# Two Helices Against a DUF2764 Protein: A Mutant-by-Mutant Walkthrough

The target is a DUF2764 domain-containing protein from *Gemmatimonas* sp. SG8_38_2, and the binder is a 65-residue minibinder.

Target sequence: MRRRYYQLVASLPALPDFRRTRLLPLSRWRLEERLSLLHDDDRAELMKAERLVSWRRQPVSRTTEQIVAIYDDVMATTRNQDLRAMVDFRMNMRTVMVALRLRRRGKGAPSGQWGTGPYTRFIESRWAEPEFGLAAVFPWIPDAQSLLDRGDAMELEKLLMGQSWKRLSQIADSRPFGFEQVFAFAYKWDILHRWLSYDAEKARERFEELIMEVTSDHQDLFA

Starting binder sequence: MSKKERLEELAKLLAEASKFMEAAINIAFDTGGEVLKEEIKNVKKQYRKKKKKIIKEAIKILKEK

A model of the two together, with the target as the first chain:
């Protein structure tokens, strides 16, 4: 029997498309409060998969070997099929992006443990093909390549976040009142939170603070 | 253009540079961070240079009579 989370799901506000909203409708503290209502095993699966799926800032020291180990553990221990599919979706995106970046730098087809999932070897064998032969599977590749060529990091992140947002929305729509609506909300919340963190108003406030610090340190220059 | 308007323009330039740097680093980590370590270092270096130039210009404006 699938668990149903009628009260939990009803308590979650709507998340408008991350590209069209300026407001985060729920604080992180209140999100965590809602997530505490999950059964322990569902919460454990959400938290474990979060390390791969979520757009929260990841540890900068995390190696490819560590990512592969986390992936193997998640795929071995997660029972929810939609969550496993989301993990594969996100990791396939990573594998393709690593390949695009390596090829752009003039590297040959990589060997060893450089990616995860079923397309790793396929990409190696099709390294010279513009989309690695994967444009039908990952229609976003031509746009991602173009954005890489232009160095447009903001639009590249927006493109990839958009793919994750779309997939999470599809999963949630197919599973009324399920665990899937809860983890899709949580992971979409992370996308929205990160996108809003690029707020120019906050950066302006930070600039003013920096100027105050520098001029305070050099007050003798104004005397 | 007034001092205030010029400082506001520099704040805007730094905000855009900061957003670009953060997005470039985040996307590199999300898409292969360890493999792209040197690119991440270069992105950080370019941002620091731009930030330094903007701050120097802001200080110059503040010193004008």
């Amino acid at each position: 029997m699938r668990r149903r989370y009628y009260q939990l799901v009803a308590s979650l506000p709507a998340l408008p498309d991350f590209r069209r909203t300026r407001l985060l409708p729920l604080s992180r503290w209140r999100l965590e409060e809602r997530l505490s209502l999950l059964h322990d095993d569902d919460r454990a699966e959400l938290m474990k998969a979060e390390r791969l799926v979520s757009w929260r800032r990841q540890p900068v020291s995390r190696t490819t070997e560590q990512i592969v180990a986390i992936y193997d553990d998640v795929m071995a221990t997660t029972r929810n099929q939609d969550l496993r599919a989301m993990v594969d979706f996100r990791m396939n995106m990573r594998t393709v992006m690593v390949a695009l970046r390596l090829r752009r730098r003039g590297k040959g087809a990589p060997s060893g443990q450089w990616g995860t999932g079923p397309y790793t070897r396929f990409i190696e064998s099709r390294w010279a093909e513009p989309e690695f032969g994967l444009a039908a599977v990952f229609p976003w590749i031509p746009d991602a390549q173009s954005l890489l060529d232009r160095g447009d990091a903001m639009e590249l992140e927006k493109l990839l976040m958009g793919q994750s947002w779309k997939r999470l929305s599809q999963i949630a729509d197919s599973r009324p009142f399920g665990f899937e609506q809860v983890f899709a909300f949580a992971y979409k919340w992370d996308i929205l939170h990160r996108w809003l963190s690029y707020d120019a108003e906050k950066a302006r406030e930070r600039f003013e603070e920096l100027i105050m610090e520098v001029t305070s340190d050099h007050q003798d220059l104004f005397a | 253009m007034s001092k205030k308007e010029r400082l506001e323009e520099l704040a805007k330039l730094l905000a855009e540079a900061s957003k670009f740097m953060e997005a470039a680093i985040n996307i590199a980590f999300d898409t292969g961070g360890e493999v792209l370590k040197e690119e991440i270092k270069n992105v950080k270096k370019q941002y620091r240079k731009k930030k330094k130039k903007i701050i120097k210009e802001a200080i110059k404006i503040l010193k004008e009579k």

Every structure and effect below is computed: a model predicts the complex and the interface is scored from that prediction, with no experiment behind any of it.

## 1. L7I/E39Q

L7I/E39Q against the parent sequence, here the starting design: predicted worse. Leu7 sits on the binder's first helix and Glu39 on its second. One swap only reshapes a greasy side chain, while the other removes a negative charge. Neither the parent nor the mutant has a confidently predicted placement on the target, so there are no reliable contacts to explain the drop, and the two swaps can't be separated. The parent stays as it is.

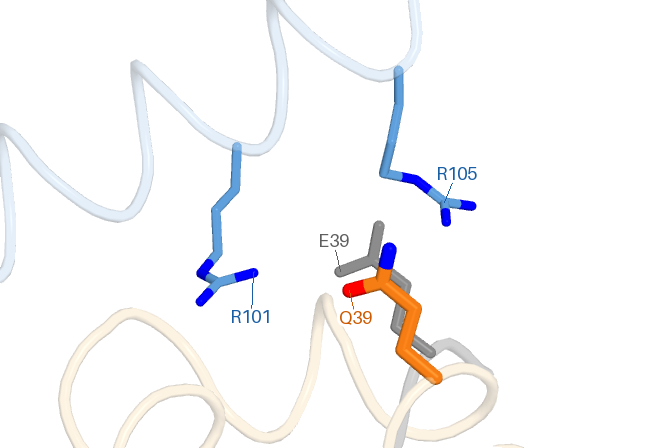
Close-up of E39Q, with the old side chain in gray, the new one in orange and target residues Arg101 and Arg105 in blue. Dashes in these pictures mark polar contacts in a single prediction; a bond that most other predictions lack is treated as absent in the text.

## 2. F20V

F20V makes predicted binding no different from the parent sequence. Phe20 lies midway along the binder's first helix, and valine keeps the position hydrophobic while trimming away the aromatic ring. The mutant, like its parent, lacks a trustworthy pose, so the contacts can't say what either side chain does. The swap is not carried forward, and position 20 remains phenylalanine.

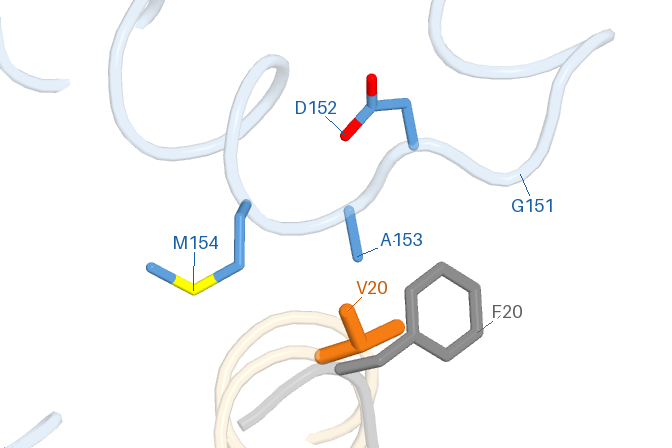
Close-up of F20V, with target residues Gly151, Asp152, Ala153 and Met154.

## 3. F20Q/L36K

Tried F20Q/L36K on the same parent; binding to the target rises by a large margin, per the model. This time the complex has a confident pose. On the first helix, the binder's Gln20 hydrogen-bonds to the target's Asp152 and to the backbone of Ala153 and Met154, and also rests against Met154. On the second helix, Lys36 hydrogen-bonds to the backbone of the target's Val60 and Arg62. Both swaps replace a hydrophobic side chain with one that can hydrogen-bond, which probably suits these polar stretches of the target. How much each contributes is unknown. Both are kept, so the parent sequence now carries Gln20 and Lys36.

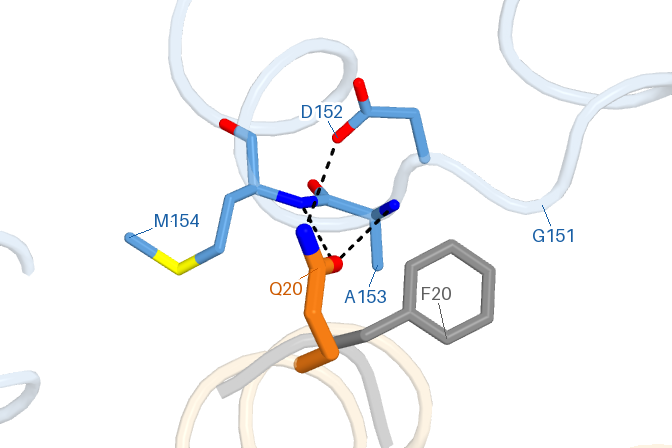
Close-up of F20Q, with target residues Gly151, Asp152, Ala153 and Met154.

## 4. N26W/G33E

The model suggests that N26W/G33E leaves affinity for the target far lower than the parent's. In the parent, the binder's Asn26, on the first helix, hydrogen-bonds to the target's Arg57 and Tyr198 and lies against Arg194. Trp26 instead contacts Trp55, Gln58, Pro59 and Arg194, with a hydrogen bond to Gln58. Gly33, in the loop between the helices, has only glancing contact with the target; Glu33 lies against Val98 and Leu102.

The binder also shifts on the target, and Ala15 and Ala23 lose their contacts with Ala203 and Tyr198. The bulk of tryptophan may contribute to that shift, but the paired swaps leave the cause open. Asn26 and Gly33 stay.

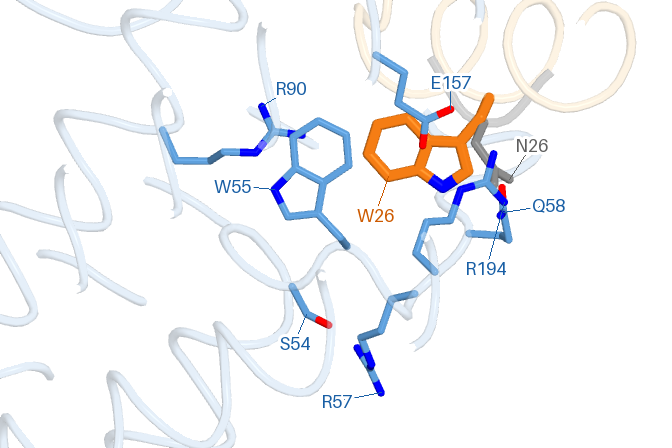
Close-up of N26W, with target residues Ser54, Trp55, Arg57, Gln58, Arg90, Glu157 and Arg194.

## 5. D30S/E39Q

D30S/E39Q against the parent sequence: predicted far worse. The binder's Asp30, near the end of the first helix, forms salt bridges with the target's Arg90 and Arg194, although it also sits near the like-charged Glu157. Ser30 keeps only a backbone hydrogen bond, to Arg90. On the second helix, Glu39 bridges Arg101 and Arg105, whereas Gln39 has little more than a brush with Arg101.

Both swaps remove a negative charge facing arginines, the likeliest reason for the fall, though their shares can't be divided. The parent keeps Asp30 and Glu39.

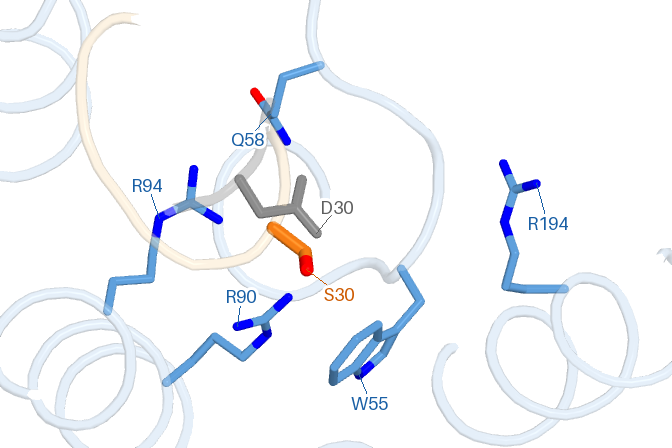
Close-up of D30S, with target residues Trp55, Gln58, Arg90, Arg94 and Arg194.

## 6. F29N

F29N makes predicted binding stronger than the parent's. Phe29, on the binder's first helix, lies against the target's Val60. Asn29 retains that contact and adds a hydrogen bond to the backbone of Gln58. Elsewhere, Leu14 and Ser18 now touch Arg206, and Glu22 forms a salt bridge with Arg57.

The likely advantage is that a smaller, polar side chain can satisfy the target's backbone without giving up Val60. Asn29 joins Gln20 and Lys36 in the parent sequence.

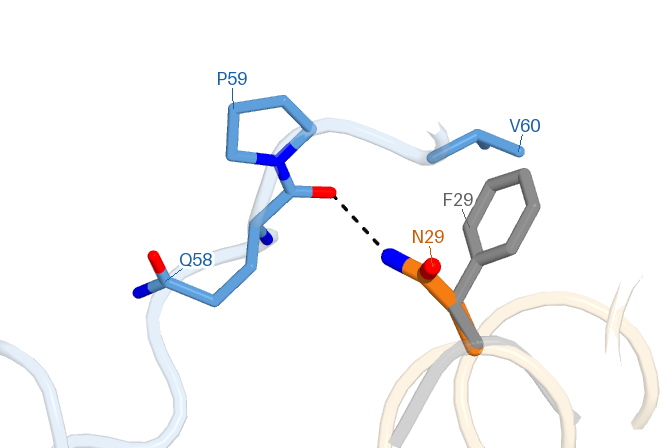
Close-up of F29N, with target residues Gln58, Pro59 and Val60.

## 7. A11K/K19L

Tried A11K/K19L; binding to the target holds steady, per the model. Both positions are on the binder's first helix. Ala11 touches the target's Phe207; Lys11 reaches Arg204 and Glu208 as well, forming a salt bridge with the latter. Lys19 packs against Tyr198 and bridges Asp199, while Leu19 gives up that charge pairing for contacts with Tyr198, Asp199 and Ala200.

One salt bridge appears as another goes, which may be why the prediction barely moves. The parent keeps Ala11 and Lys19.

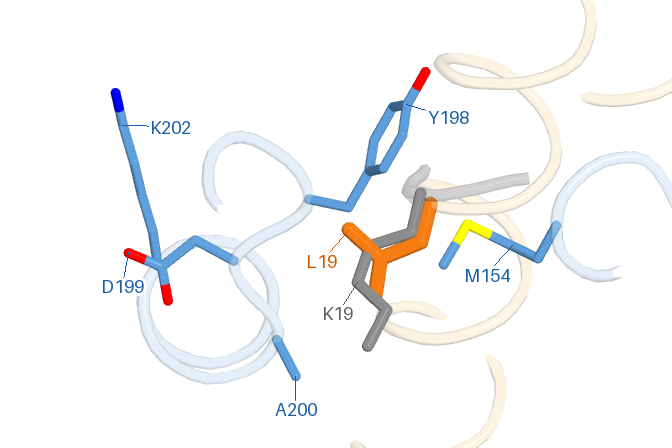
Close-up of K19L, with target residues Met154, Tyr198, Asp199, Ala200 and Lys202.

## 8. A23L

The model suggests that A23L leaves affinity for the target lower than before. The binder's Ala23 sits on the first helix against the target's Ala153, Met154 and Tyr198. Leu23 keeps all three neighbors and adds Glu157, yet Gln20 loses its hydrogen bond to Asp152 and its packing on Met154, and Asp30 loses its salt bridge with Arg90.

The larger side chain probably disturbs these neighboring contacts, costing more than its own extra packing returns. Ala23 remains in the parent.

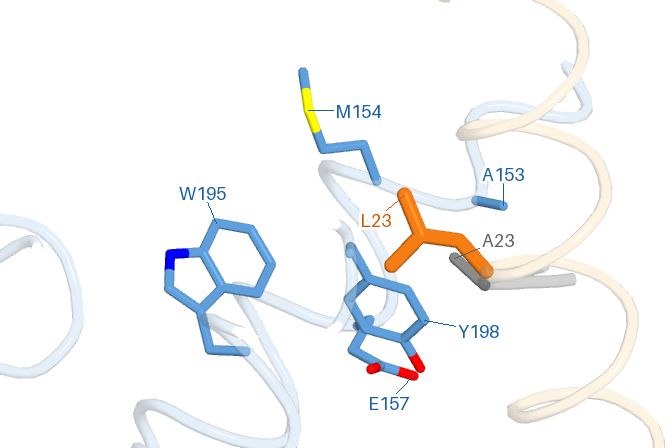
Close-up of A23L, with target residues Ala153, Met154, Glu157, Trp195 and Tyr198.

## 9. L14F

L14F against the parent sequence: predicted equivalent. Leu14, on the binder's first helix, packs against the target's Arg206. Phe14 covers more ground, touching Arg206, Phe207 and Leu210. Meanwhile, Ser18 loses its contacts with Arg206, including a hydrogen bond, and Glu22 loses its salt bridge with Lys202.

The added hydrophobic contact may simply be offset by those polar losses. Leu14 stays.

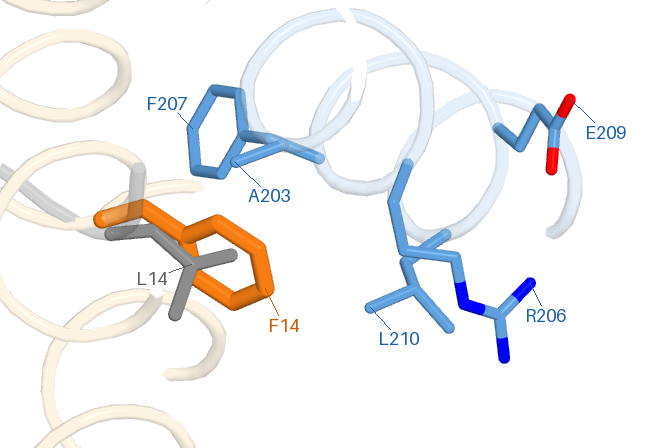
Close-up of L14F, with target residues Ala203, Arg206, Phe207, Glu209 and Leu210.

## 10. K19L

K19L makes predicted binding no different from the parent's. The binder's Lys19 packs on the target's Tyr198 and forms a salt bridge with Asp199. Leu19 loses the bridge but spreads over Tyr198, Asp199, Ala200 and Ala203. Nearby, Leu14 moves from Arg206 to Phe207, and Ser18 lets go of Arg206.

Here, hydrophobic contact appears able to stand in for charge pairing. The parent retains Lys19.

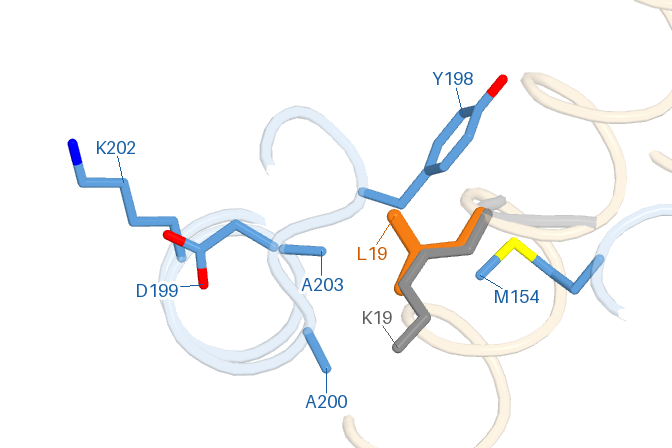
Close-up of K19L, with target residues Met154, Tyr198, Asp199, Ala200, Lys202 and Ala203.

## 11. E8V/I40V

Tried E8V/I40V; binding to the target drops, per the model. Glu8, on the binder's first helix, packs against the target's Phe207, and Val8 hardly reaches it. Ile40, on the second helix, packs against Val60, and Val40 has no lasting contact with the target. Asn29 also loses both its hydrogen bond to the Gln58 backbone and its packing on Val60.

Both new side chains are shorter, which plausibly explains the lost reach, but the pair can't be untangled. Glu8 and Ile40 stay.

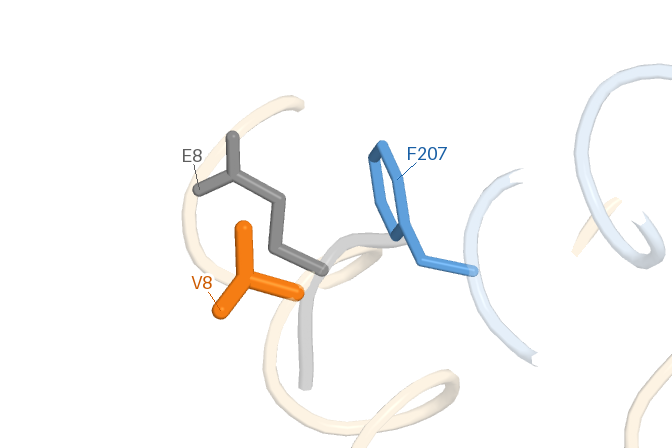
Close-up of E8V, with target residue Phe207.

## 12. K12E/L14F

The model suggests that K12E/L14F leaves affinity for the target where it was. The binder's Lys12, on the first helix, has no steady contact in the parent; Glu12 forms a salt bridge with the target's Arg204. Phe14 again touches Arg206, Phe207 and Leu210, where Leu14 has only Arg206. Ser18 once more loses Arg206.

The opposite charge at position 12 gains a partner, but this brings no predicted benefit alongside L14F. The parent keeps Lys12 and Leu14.

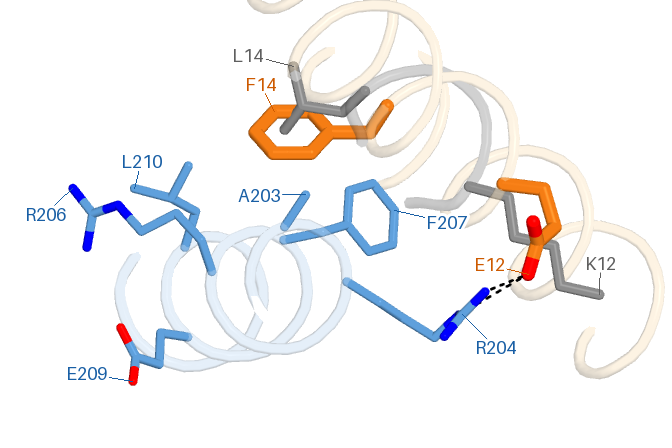
Close-up of L14F and K12E, with target residues Ala203, Arg204, Arg206, Phe207, Glu209 and Leu210.

## 13. A11K

A11K against the parent sequence: predicted equivalent. Ala11, on the binder's first helix, touches the target's Phe207. Lys11 keeps that contact and adds a salt bridge with Glu208. Around it, Leu10 and Leu14 gain contact with Phe207, while Leu14 and Ser18 lose Arg206.

The new charge pairing is reasonable chemistry, but the losses around Arg206 may cancel it. Ala11 stays.

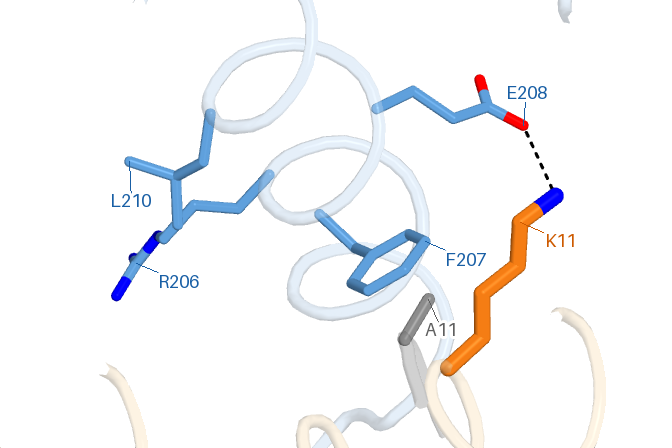
Close-up of A11K, with target residues Arg206, Phe207, Glu208 and Leu210.

## 14. G32S

G32S makes predicted binding far weaker than the parent's. Gly32 closes the binder's first helix and only grazes the target's Arg101. Ser32 has similarly slight contact, with Thr64 and Val98. Farther along the helix, Ala23 loses Tyr198, and Asn26 exchanges its contacts with Arg57 and Tyr198 for a hydrogen bond to Glu157.

These changes don't readily account for so large a fall. Glycine's lack of a side chain may matter where the helix gives way to the loop, but that is only an inference. Gly32 remains.

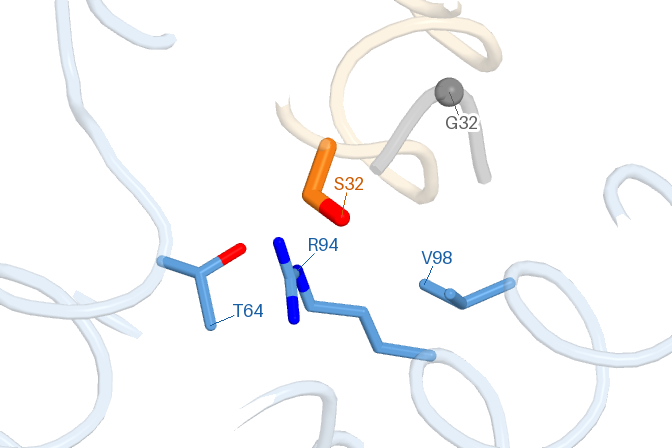
Close-up of G32S, the old binder laid onto the new pose, with target residues Thr64, Arg94 and Val98.

## 15. N26D

Tried N26D; binding to the target holds steady, per the model. The binder's Asn26 packs on the target's Arg57 and Arg194 and hydrogen-bonds to Tyr198. Asp26 keeps all of this and adds salt bridges with both arginines. However, it also places a negative charge near Glu157, and Glu22 loses its own bridge to Arg57.

The attraction gained may be balanced by that repulsion and the lost bridge. The parent keeps Asn26.

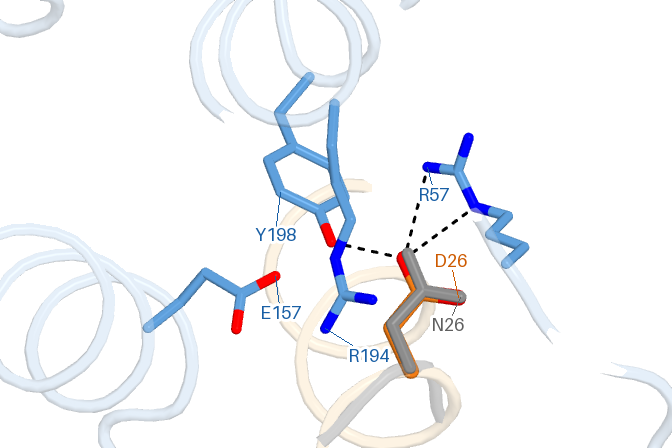
Close-up of N26D, with target residues Arg57, Glu157, Arg194 and Tyr198.

## 16. E22I/N29A

The model suggests that E22I/N29A leaves affinity for the target lower than before. Both positions are on the binder's first helix. Glu22 bridges the target's Arg57 and Lys202 and packs on Tyr198; Ile22 keeps only Tyr198. Asn29 hydrogen-bonds to the backbone of Gln58 and packs on Val60; Ala29 keeps only Val60.

Each swap discards polar contacts and retains a hydrophobic one, a likely reason for the decline, though not one that can be assigned to either alone. Glu22 and Asn29 stay.

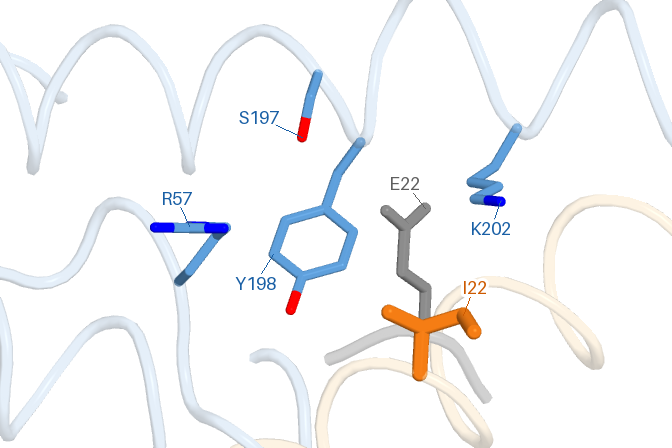
Close-up of E22I, with target residues Arg57, Ser197, Tyr198 and Lys202.

## 17. I27L

I27L against the parent sequence: predicted equivalent. Ile27, on the binder's first helix, packs against the target's Leu156 and Glu157. Leu27 holds both and also touches Ala153. The two side chains are the same size and equally greasy, so a near-identical result is unsurprising. Ile27 stays.

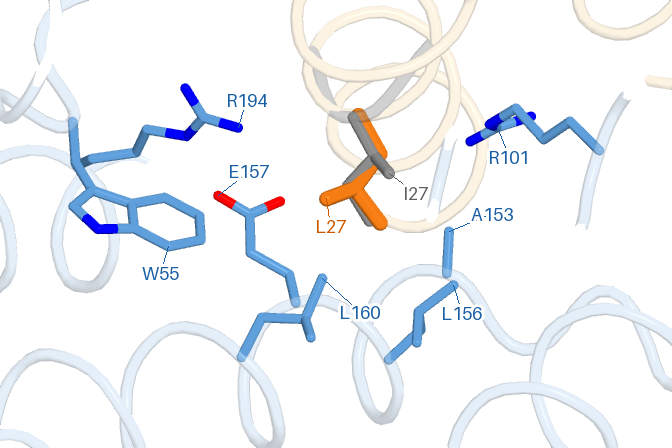
Close-up of I27L, with target residues Trp55, Arg101, Ala153, Leu156, Glu157, Leu160 and Arg194.

## 18. A28L/D30E

A28L/D30E makes predicted binding weaker than the parent's. Ala28, on the binder's first helix, scarcely meets the target's Arg101, while Leu28 packs against it. Glu30 preserves Asp30's salt bridges with Arg90 and Arg194 and its backbone hydrogen bond to Arg94, and adds contact with Gln58.

Beyond the swaps, Val35 loses Leu102, Lys37 loses Val60 and Glu38 loses its packing on Arg105. Added bulk may cause these losses, but the contacts don't settle it or show which swap matters more. Ala28 and Asp30 remain.

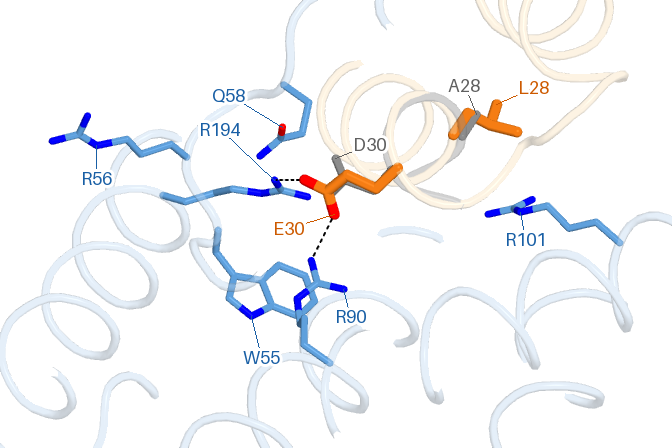
Close-up of D30E and A28L, with target residues Trp55, Arg56, Gln58, Arg90, Arg101 and Arg194.

## The best design

The best design overall is the starting sequence with F20Q, L36K and F29N, predicted to bind far better than the start.

Final binder sequence: MSKKERLEELAKLLAEASKQMEAAINIANDTGGEVKKEEIKNVKKQYRKKKKKIIKEAIKILKEK

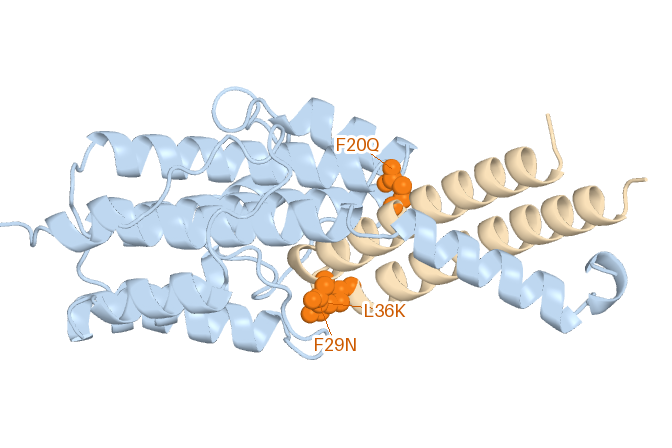
The whole final complex, with the target in pale blue, the binder in pale orange and the side chains that differ from the start as orange spheres.

## What this target wants from a binder

The predictions favor a binder that answers the target's arginines with negative charge. Asp30 faces Arg90 and Arg194, Glu39 faces Arg101 and Arg105, and Glu22 faces Arg57 and Lys202. Every mutant that neutralizes one of these acids is predicted to be worse, though always alongside a second swap. Charge alone is not enough: the mutant with glutamate at position 30 also falls, again with a companion change.

They also favor side chains that hydrogen-bond to exposed backbone: Gln20 at Ala153 and Met154, Lys36 at Val60 and Arg62, and Asn29 at Gln58. Asn29 has the clearest support, since F29N is tested alone; Gln20 and Lys36 arrive together.

Small residues matter where the fit is close. Ala23 should stay small, and Gly32 should stay glycine, even though the contacts explain the latter poorly. Tryptophan at position 26 looks risky, with the caveat that it is tested only beside G33E, while asparagine and aspartate there are predicted to be equivalent.

Positions 11, 14, 19 and 27 are more forgiving. Alanine or lysine at 11, leucine or phenylalanine at 14, lysine or leucine at 19, and isoleucine or leucine at 27 all give similar predictions. Glu8 and Ile40 are best left alone, since shortening both together is predicted to hurt. The broader lesson is to avoid judging a swap by its own new contacts: several gain contact locally while neighboring residues lose theirs.